Student: The target is a four helix bundle protein from Bacteroidota.

Target sequence: MAKRSLYQTNNPLLNLTFDFAIAVIAYCKVLRAMREFDMSRQLFKSGTSIHAHVREAQHPASAADFVHKLKGGQKEACETEGWLLMCLHSSGYPDTTNLLNDPDPIQRLLTSSIDTANRNRGSK

Starting nanobody sequence: QLQLVESGGGLVQAGGSLRLSCTASGSSPYMGWFRQGPGKEREFVAVINVASGTTYYVDSVKGRFTISRDNAKNTLYLQMNSLKSEDTAVYYCAALNGNEDKDDYWGKGTRVTVSS

This is the structural model for those sequences.
């Protein structure tokens, strides 16, 4: 049973990417316990970077920088999903089915935020 | 030095159930079960985070096997239901620390044979 996160803000993207990062960290600790150090390092970096990009986007230098930061989050979410799928389809890894539920909602929130920012820049 | 002793292995018919036990002289951050089938390398089955109780399984046993721990007895369990012939293996209990510079601790194993 997953523990409820105590990190809650008014921004669903911050909340969801934080909760996902914590779940990825926990999975990566299991990978280290199994001595899967290479996968653990890759997954840890990409999975936690999603939230890091979203946090950086809270203090952008410009509207263009905001979009750029969130696109970085999209890139990391795509990479993270790739590693989780590789774990799911390779023998000997702990199941990633539950973790794989999160990348799609994260991408939808990122896309929505980028689209809104681009409309505001383009509509004058 | 941490010592681990498995028990509960045996011969069981496909579809049957078996419960493995592992008595430990201590613990590690993670305790788990691995198995080695005939002619195969040892593979991961299940692990439990000792502090949180959170469990992880390889996909092929998820829903059929349950790992659990009795903290008072320092005993790790693996409840195996709906057994299949491919579950035939020697099952090892392990105490895992996640540190590249230290060895993990392993039991001697208990044999499980699933007949069709």
């Amino acid at each position: 049973m997953a523990k409820r996160s105590l990190y809650q803000t008014n921004n669903p993207l911050l909340n969801l990417t934080f909760d996902f990062a914590i779940a990825v960290i926990a999975y990566c600790k299991v990978l280290r316990a199994m001595r899967e150090f290479d996968m653990s390092r890759q997954l840890f970096k990409s999975g936690t970077s999603i939230h890091a990009h979203v946090r950086e986007a809270q203090h952008p230098a410009s509207a263009a920088d905001f979009v750029h930061k969130l696109k970085g989050g999209q890139k990391e979410a795509c990479e993270t999903e790739g590693w989780l799928l590789m774990c799911l389809h390779s023998s000997g890894y702990p199941d990633t089915t539950n973790l794989l539920n999160d990348p799609d909602p994260i991408q939808r929130l990122l896309t929505s935020s980028i689209d809104t920012a681009n409309r505001n820049r383009g509509s004058k | 030095q941490l010592q681990l002793v498995e028990s509960g292995g045996g011969l069981v018919q496909a579809g049957g159930s078996l419960r493995l036990s592992c008595t430990a002289s201590g613990s590690s951050p993670y305790m788990g079960w691995f198995r080695q089938g005939p002619g195969k390398e040892r593979e991961f089955v299940a692990v439990i985070n000792v502090a949180s109780g959170t469990t992880y399984y390889v996909d092929s046993v998820k829903g059929r096997f349950t790992i659990s721990r009795d903290n008072a007895k320092n005993t790790l369990y693996l409840q195996m239901n709906s057994l299949k012939s491919e579950d035939t293996a020697v099952y090892y209990c392990a105490a895992l620390n996640g540190n590249e510079d230290k060895d993990d601790y392993w039991g001697k194993g208990t044999r499980v044979t699933v007949s069709s």

Tutor: All structures and binding outcomes here are predicted, not measured.

Student: What does Y56->G + D103->Y do to the binder?

Tutor: It is predicted to destabilize the complex greatly. In the parent sequence, Y56 rests against target Y27, V30 and P94, while binder D103 only grazes target R35. The variant has no reliable pose. Glycine would leave that hydrophobic patch uncovered, a plausible cause, though the two mutations cannot be judged separately.

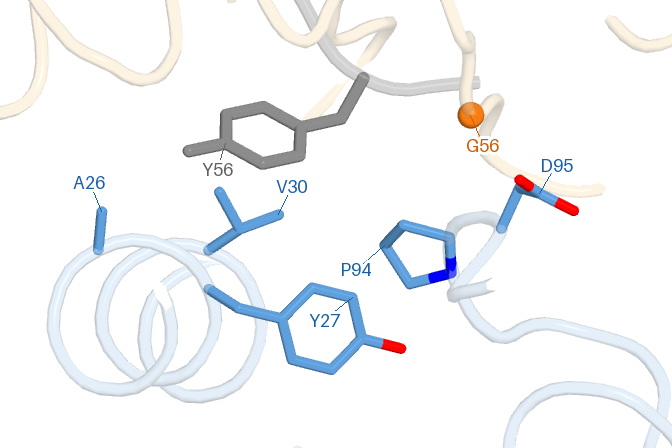
Binder Y56->G, with the old side chain in gray, the new residue in orange, and target residues including Y27, V30 and P94 in blue. Throughout, dashed lines are the polar contacts of just the one model drawn; the discussion ignores those that don't recur across predictions.

Student: How about N99->W on its own?

Tutor: That variant is far inferior by the score. Binder N99 makes a backbone hydrogen bond to target R35, and with tryptophan the binder cannot be placed with confidence. A backbone bond need not depend on the side chain, so I infer that the bulky indole fits poorly or reshapes the loop.

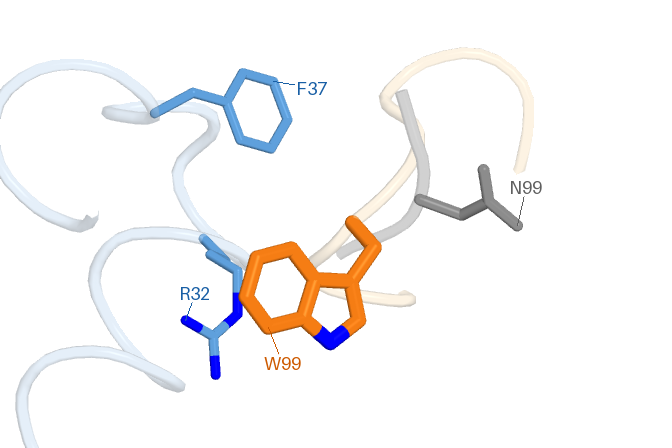
N99->W laid onto the parent pose, with target R32 and F37.

Student: What happens with Y56->R + D104->S?

Tutor: A large destabilization is predicted, with no dependable pose. Arginine brings a charge to where the tyrosine ring covers target Y27, V30 and P94, and neutral serine cannot keep the salt bridge from binder D104 to target R35. Either change could be responsible.

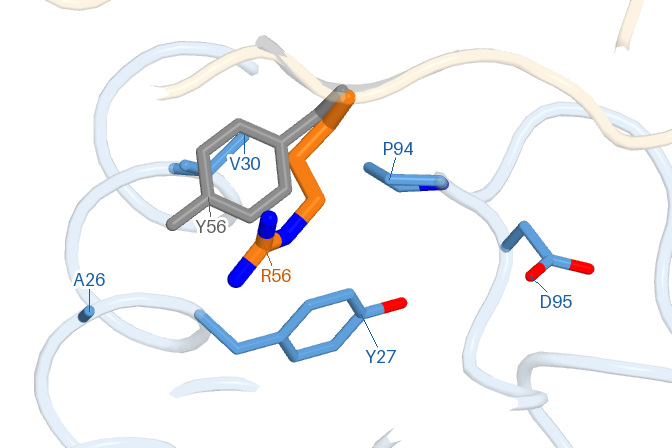
Y56->R laid onto the parent pose, near target Y27, V30, P94 and D95.

Student: And L96->W?

Tutor: By the score, it is far inferior to the parent sequence. Binder L96 sits against A33 on a target helix, whereas the tryptophan variant finds no convincing placement. Alanine's small side chain lets a partner come close, and a large rigid ring may prevent that approach.

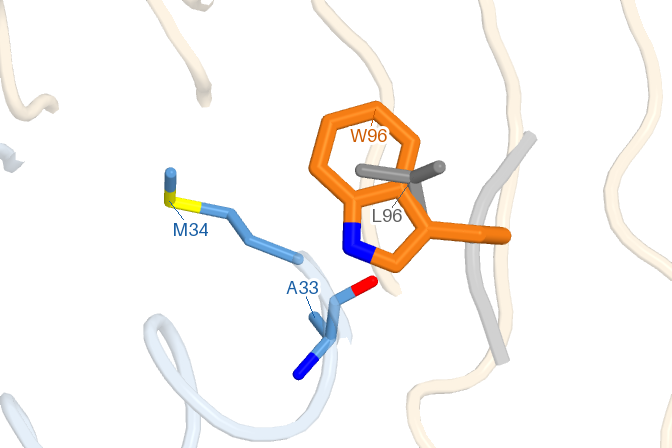
L96->W beside target A33 and M34.

Student: How does E100->D compare?

Tutor: It is inferior by the score. Glutamate and aspartate both lie against target F37, so the contacts do not explain the drop. Aspartate keeps the charge but is one methylene shorter, and perhaps that reach matters.

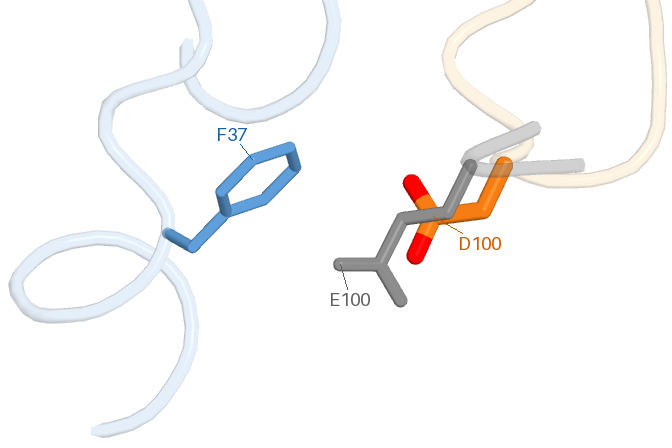
E100->D with target F37, the old binder laid onto the new pose.

Student: What does Y30->W change?

Tutor: Predicted stability is about the same, and the parent sequence keeps its tyrosine. Either ring lies across target K29, V30 and A33. This helical surface seems to accept aromatic side chains of different sizes, with no particular need for the tyrosine hydroxyl.

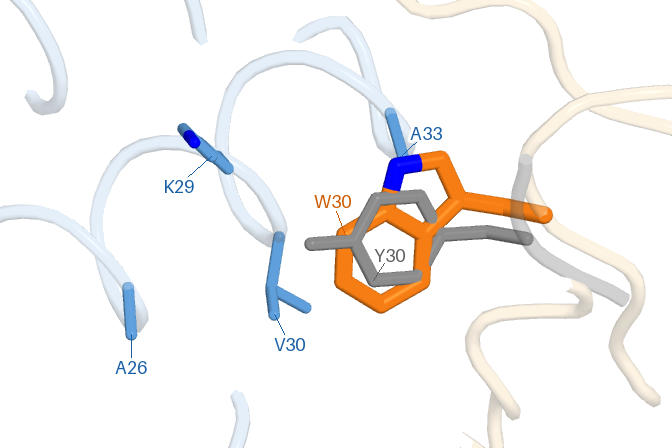
Y30->W with target A26, K29, V30 and A33.

Student: What about N99->F?

Tutor: It is predicted to destabilize the complex severely. No trustworthy pose remains in which to look for the backbone bond to target R35. Phenylalanine and tryptophan fare alike here, suggesting that this binder loop position needs something small or polar.

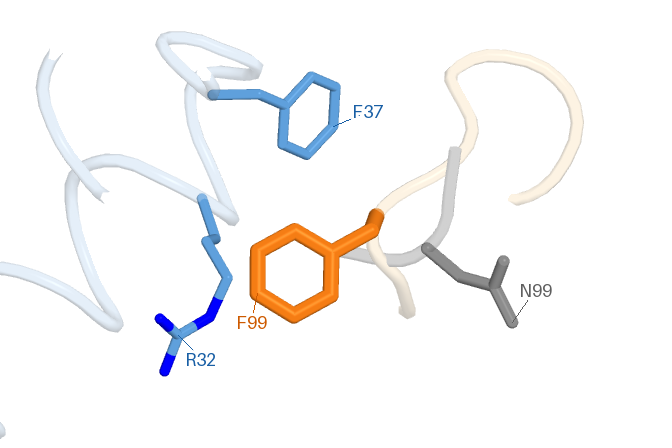
N99->F laid onto the parent pose, with target R32 and F37.

Student: And G98->A?

Tutor: This mutation is predicted to stabilize the complex greatly, and it joins the parent sequence. Glycine only brushes target R32, A33 and F37. Alanine nestles against target K29 and makes a backbone hydrogen bond to target R32, while neighboring binder N97 gains a backbone bond to target R35. The added methyl probably fills a small space, and because alanine allows fewer backbone conformations than glycine, it may also hold the loop in a shape suited to those bonds.

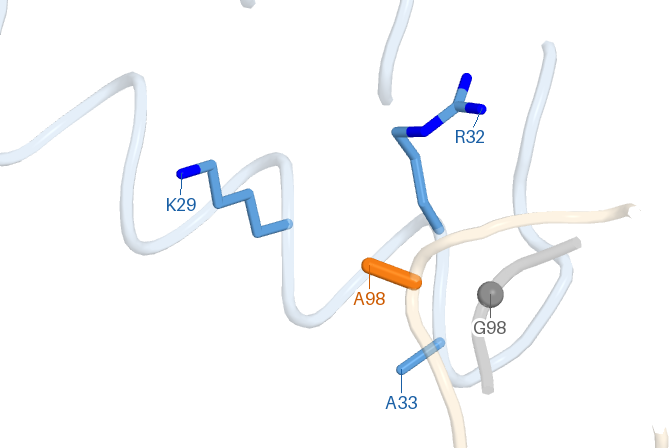
G98->A with target K29, R32 and A33.

Student: With binder A98 in place, what does Y30->E + D104->W do?

Tutor: The variant is far inferior by the score, and its pose is uncertain. It gives up both the ring that covers target K29, V30 and A33 and the acid that pairs with target R35. Glutamate is probably a poor match for valine and alanine, but its share of the damage is unknown.

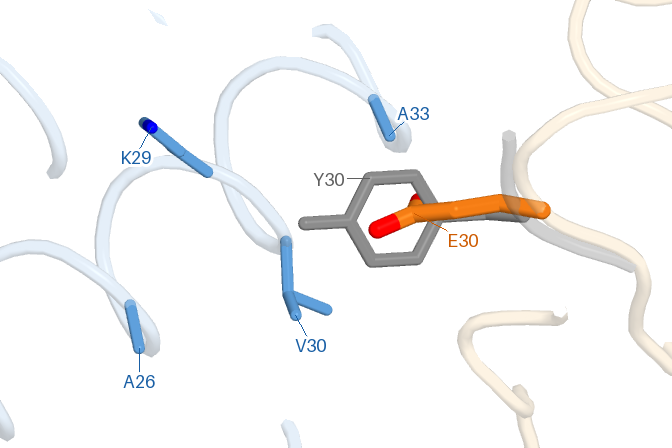
Y30->E laid onto the parent pose, with target A26, K29, V30 and A33.

Student: How does Y56->D + L96->F fare?

Tutor: The pair is predicted to destabilize the complex strongly, and the binder adopts a different pose. Binder D56 keeps the contact with target P94 and hydrogen bonds to the backbone of target D95, but lacks the tyrosine's hold on target Y27 and V30. Binder F96 spreads from target A33 onto K29 and V30. These new contacts belong to a rearranged interface and apparently do not repay what is lost.

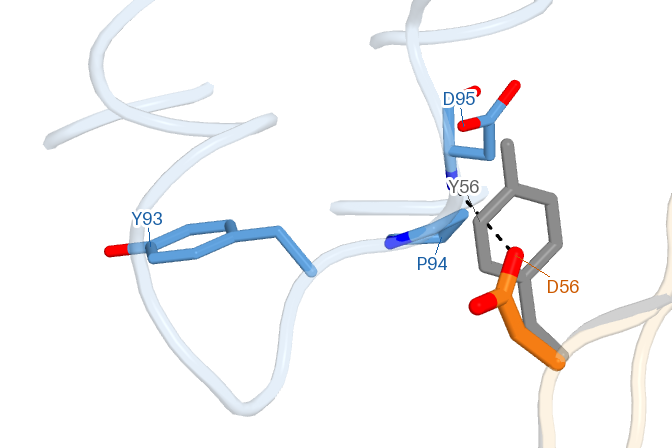
Y56->D with target Y93, P94 and D95, the old binder laid onto the new pose.

Student: And Y56->R + E100->L?

Tutor: It comes out far inferior by the score, with no settled pose. The ring against target Y27, V30 and P94 is gone, as is the glutamate beside target F37. Both variants carrying binder R56 fare badly, which casts suspicion on arginine at that hydrophobic patch, although neither isolates it.

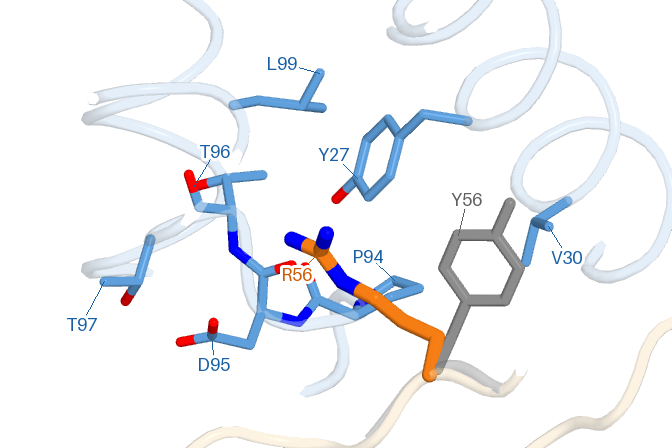
Y56->R laid onto the parent pose, near target Y27, V30, P94 and D95.

Student: What is the effect of K102->F?

Tutor: The score is essentially level, so the parent sequence retains K102. Lysine and phenylalanine make the same backbone hydrogen bond to target R35. This position seems to contribute through its main chain, which would explain why such different side chains are interchangeable.

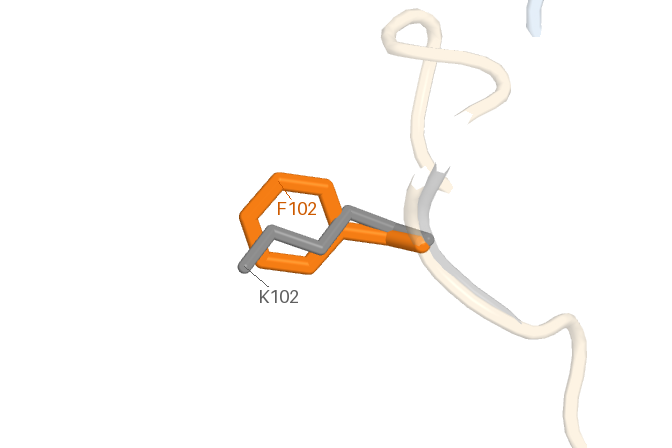
K102->F, with no target residue close enough to be drawn.

Student: What about E100->Y?

Tutor: The prediction is a much less stable complex. Binder E100 lies against target F37, and although tyrosine could in principle stack there, the variant yields no credible pose. Taken with the aspartate result, this suggests that glutamate's combination of length, flexibility and charge suits the site.

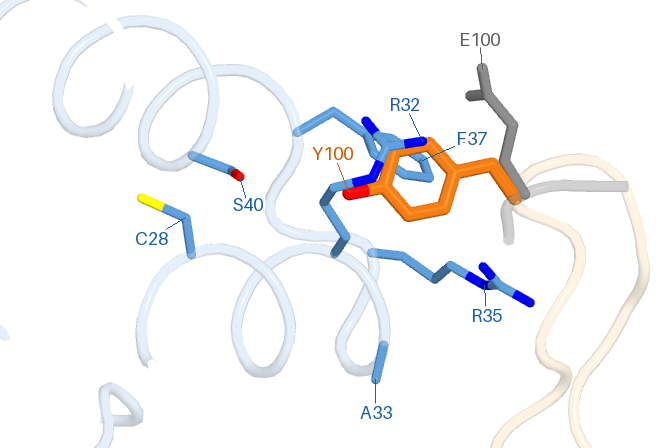
E100->Y laid onto the parent pose, near target R32, R35 and F37.

Student: How does L96->I + N97->D turn out?

Tutor: Far inferior by the score. Isoleucine still meets target A33, but binder D97 loses the backbone bond to target R35 and only skims target K29. Elsewhere, binder Y30 loses contact with target A33, and binder Y56 with target P94. Either branching near the backbone or the new charge may distort the loop and loosen the surrounding fit.

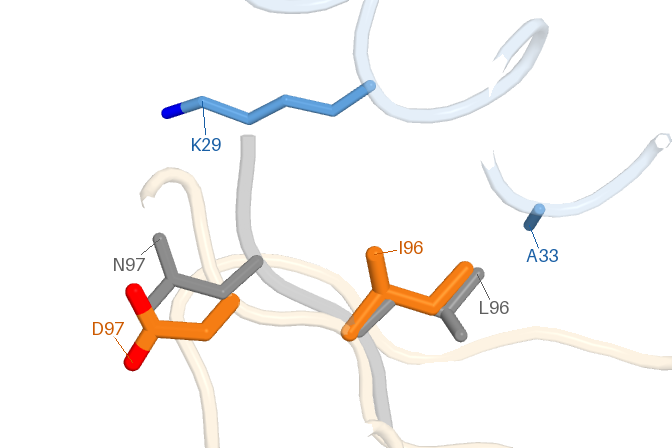
L96->I + N97->D with target K29 and A33, the old binder laid onto the new pose.

Student: What does P29->E + Y30->F do in the binder?

Tutor: It is superior by the score, and both mutations enter the parent sequence. Binder F30 covers target K29, V30 and A33 as tyrosine does. Binder P29 has no consistent target contact, and its glutamate replacement only just reaches target K29. Binder V47 gains contact with target V30, while binder Y56 loses target P94. A more hydrophobic ring, weak attraction to the lysine or a backbone freed from proline could each help, so neither mutation gets sole credit.

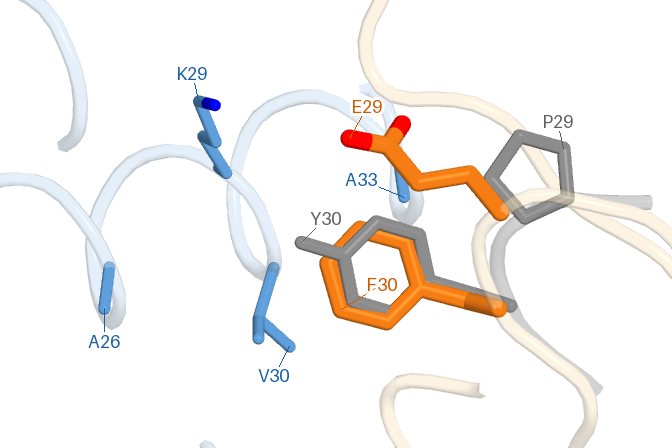
P29->E + Y30->F with target A26, K29, V30 and A33.

Student: From there, what about F30->S + Y56->I?

Tutor: Together they are predicted to destabilize the complex heavily, leaving no reliable placement. Binder F30 covers target K29, V30 and A33, and binder Y56 covers target Y27 and V30. Small polar serine and branched isoleucine probably cannot replace these broad rings around target V30, though their separate effects are unresolved.

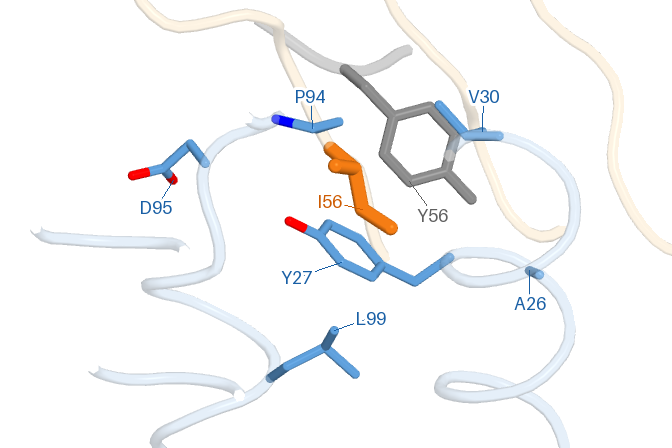
Y56->I near target Y27, V30, P94 and L99.

Student: And F30->D alone?

Tutor: That variant is far inferior by the score. Aspartate forms a salt bridge with target K29 in place of the ring's packing, and the pose shifts. Binder Y56 loses target V30, binder L96 loses target A33, and binder N97 loses its backbone bond to target R35. Binder F34, F44 and Y56 pick up target A33, V30 and L99, respectively. I infer that a charge pair cannot substitute for aromatic cover on this helix.

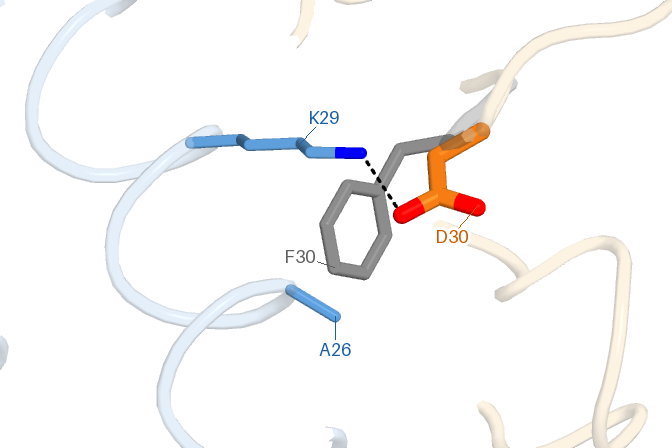
F30->D with target A26 and K29, the old binder laid onto the new pose.

Student: Which sequence ranks highest overall?

Tutor: The variant carrying P29->E + Y30->F + G98->A, which is far superior to the start by the score and has a confidently predicted interface.

Its sequence is: QLQLVESGGGLVQAGGSLRLSCTASGSSEFMGWFRQGPGKEREFVAVINVASGTTYYVDSVKGRFTISRDNAKNTLYLQMNSLKSEDTAVYYCAALNANEDKDDYWGKGTRVTVSS

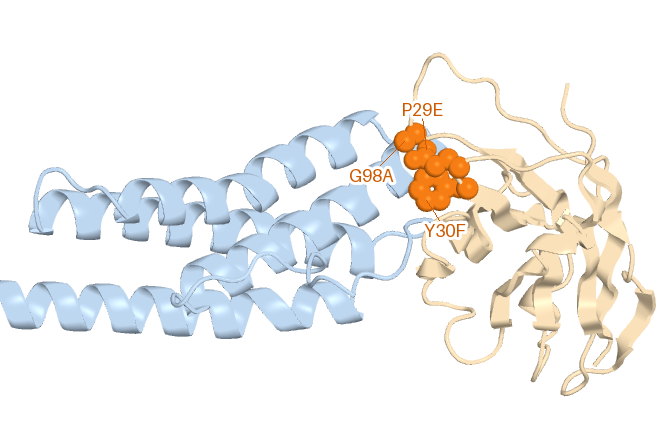
The whole final complex, with the target in pale blue, the binder in pale orange and the side chains that differ from the start as orange spheres.

Student: So what does this target want from a binder?

Tutor: The predictions favor hydrophobic cover over target Y27, V30, A33 and M34. That means an aromatic ring at binder position 30, leucine at 96 and probably tyrosine at 56, supported by binder F44 and V47. Alanine is strongly favored over glycine at binder position 98, against target K29.

Around that patch, they favor polar partners for the target's charges. In the highest-ranked model, target R35 takes backbone hydrogen bonds from binder N97 and K102 and a salt bridge from binder D104. Target R32 bonds to the backbone of binder A98 and pairs with binder E100, which also rests on target F37. Target D95 pairs with binder K62 and shares a backbone bond with binder Y57.

In the binder, the predictions argue against aspartate at 30, tryptophan at 96, large aromatics at 99, and aspartate or tyrosine at 100. Replacing Y56 or D104 also looks risky, although that evidence comes only from paired mutations.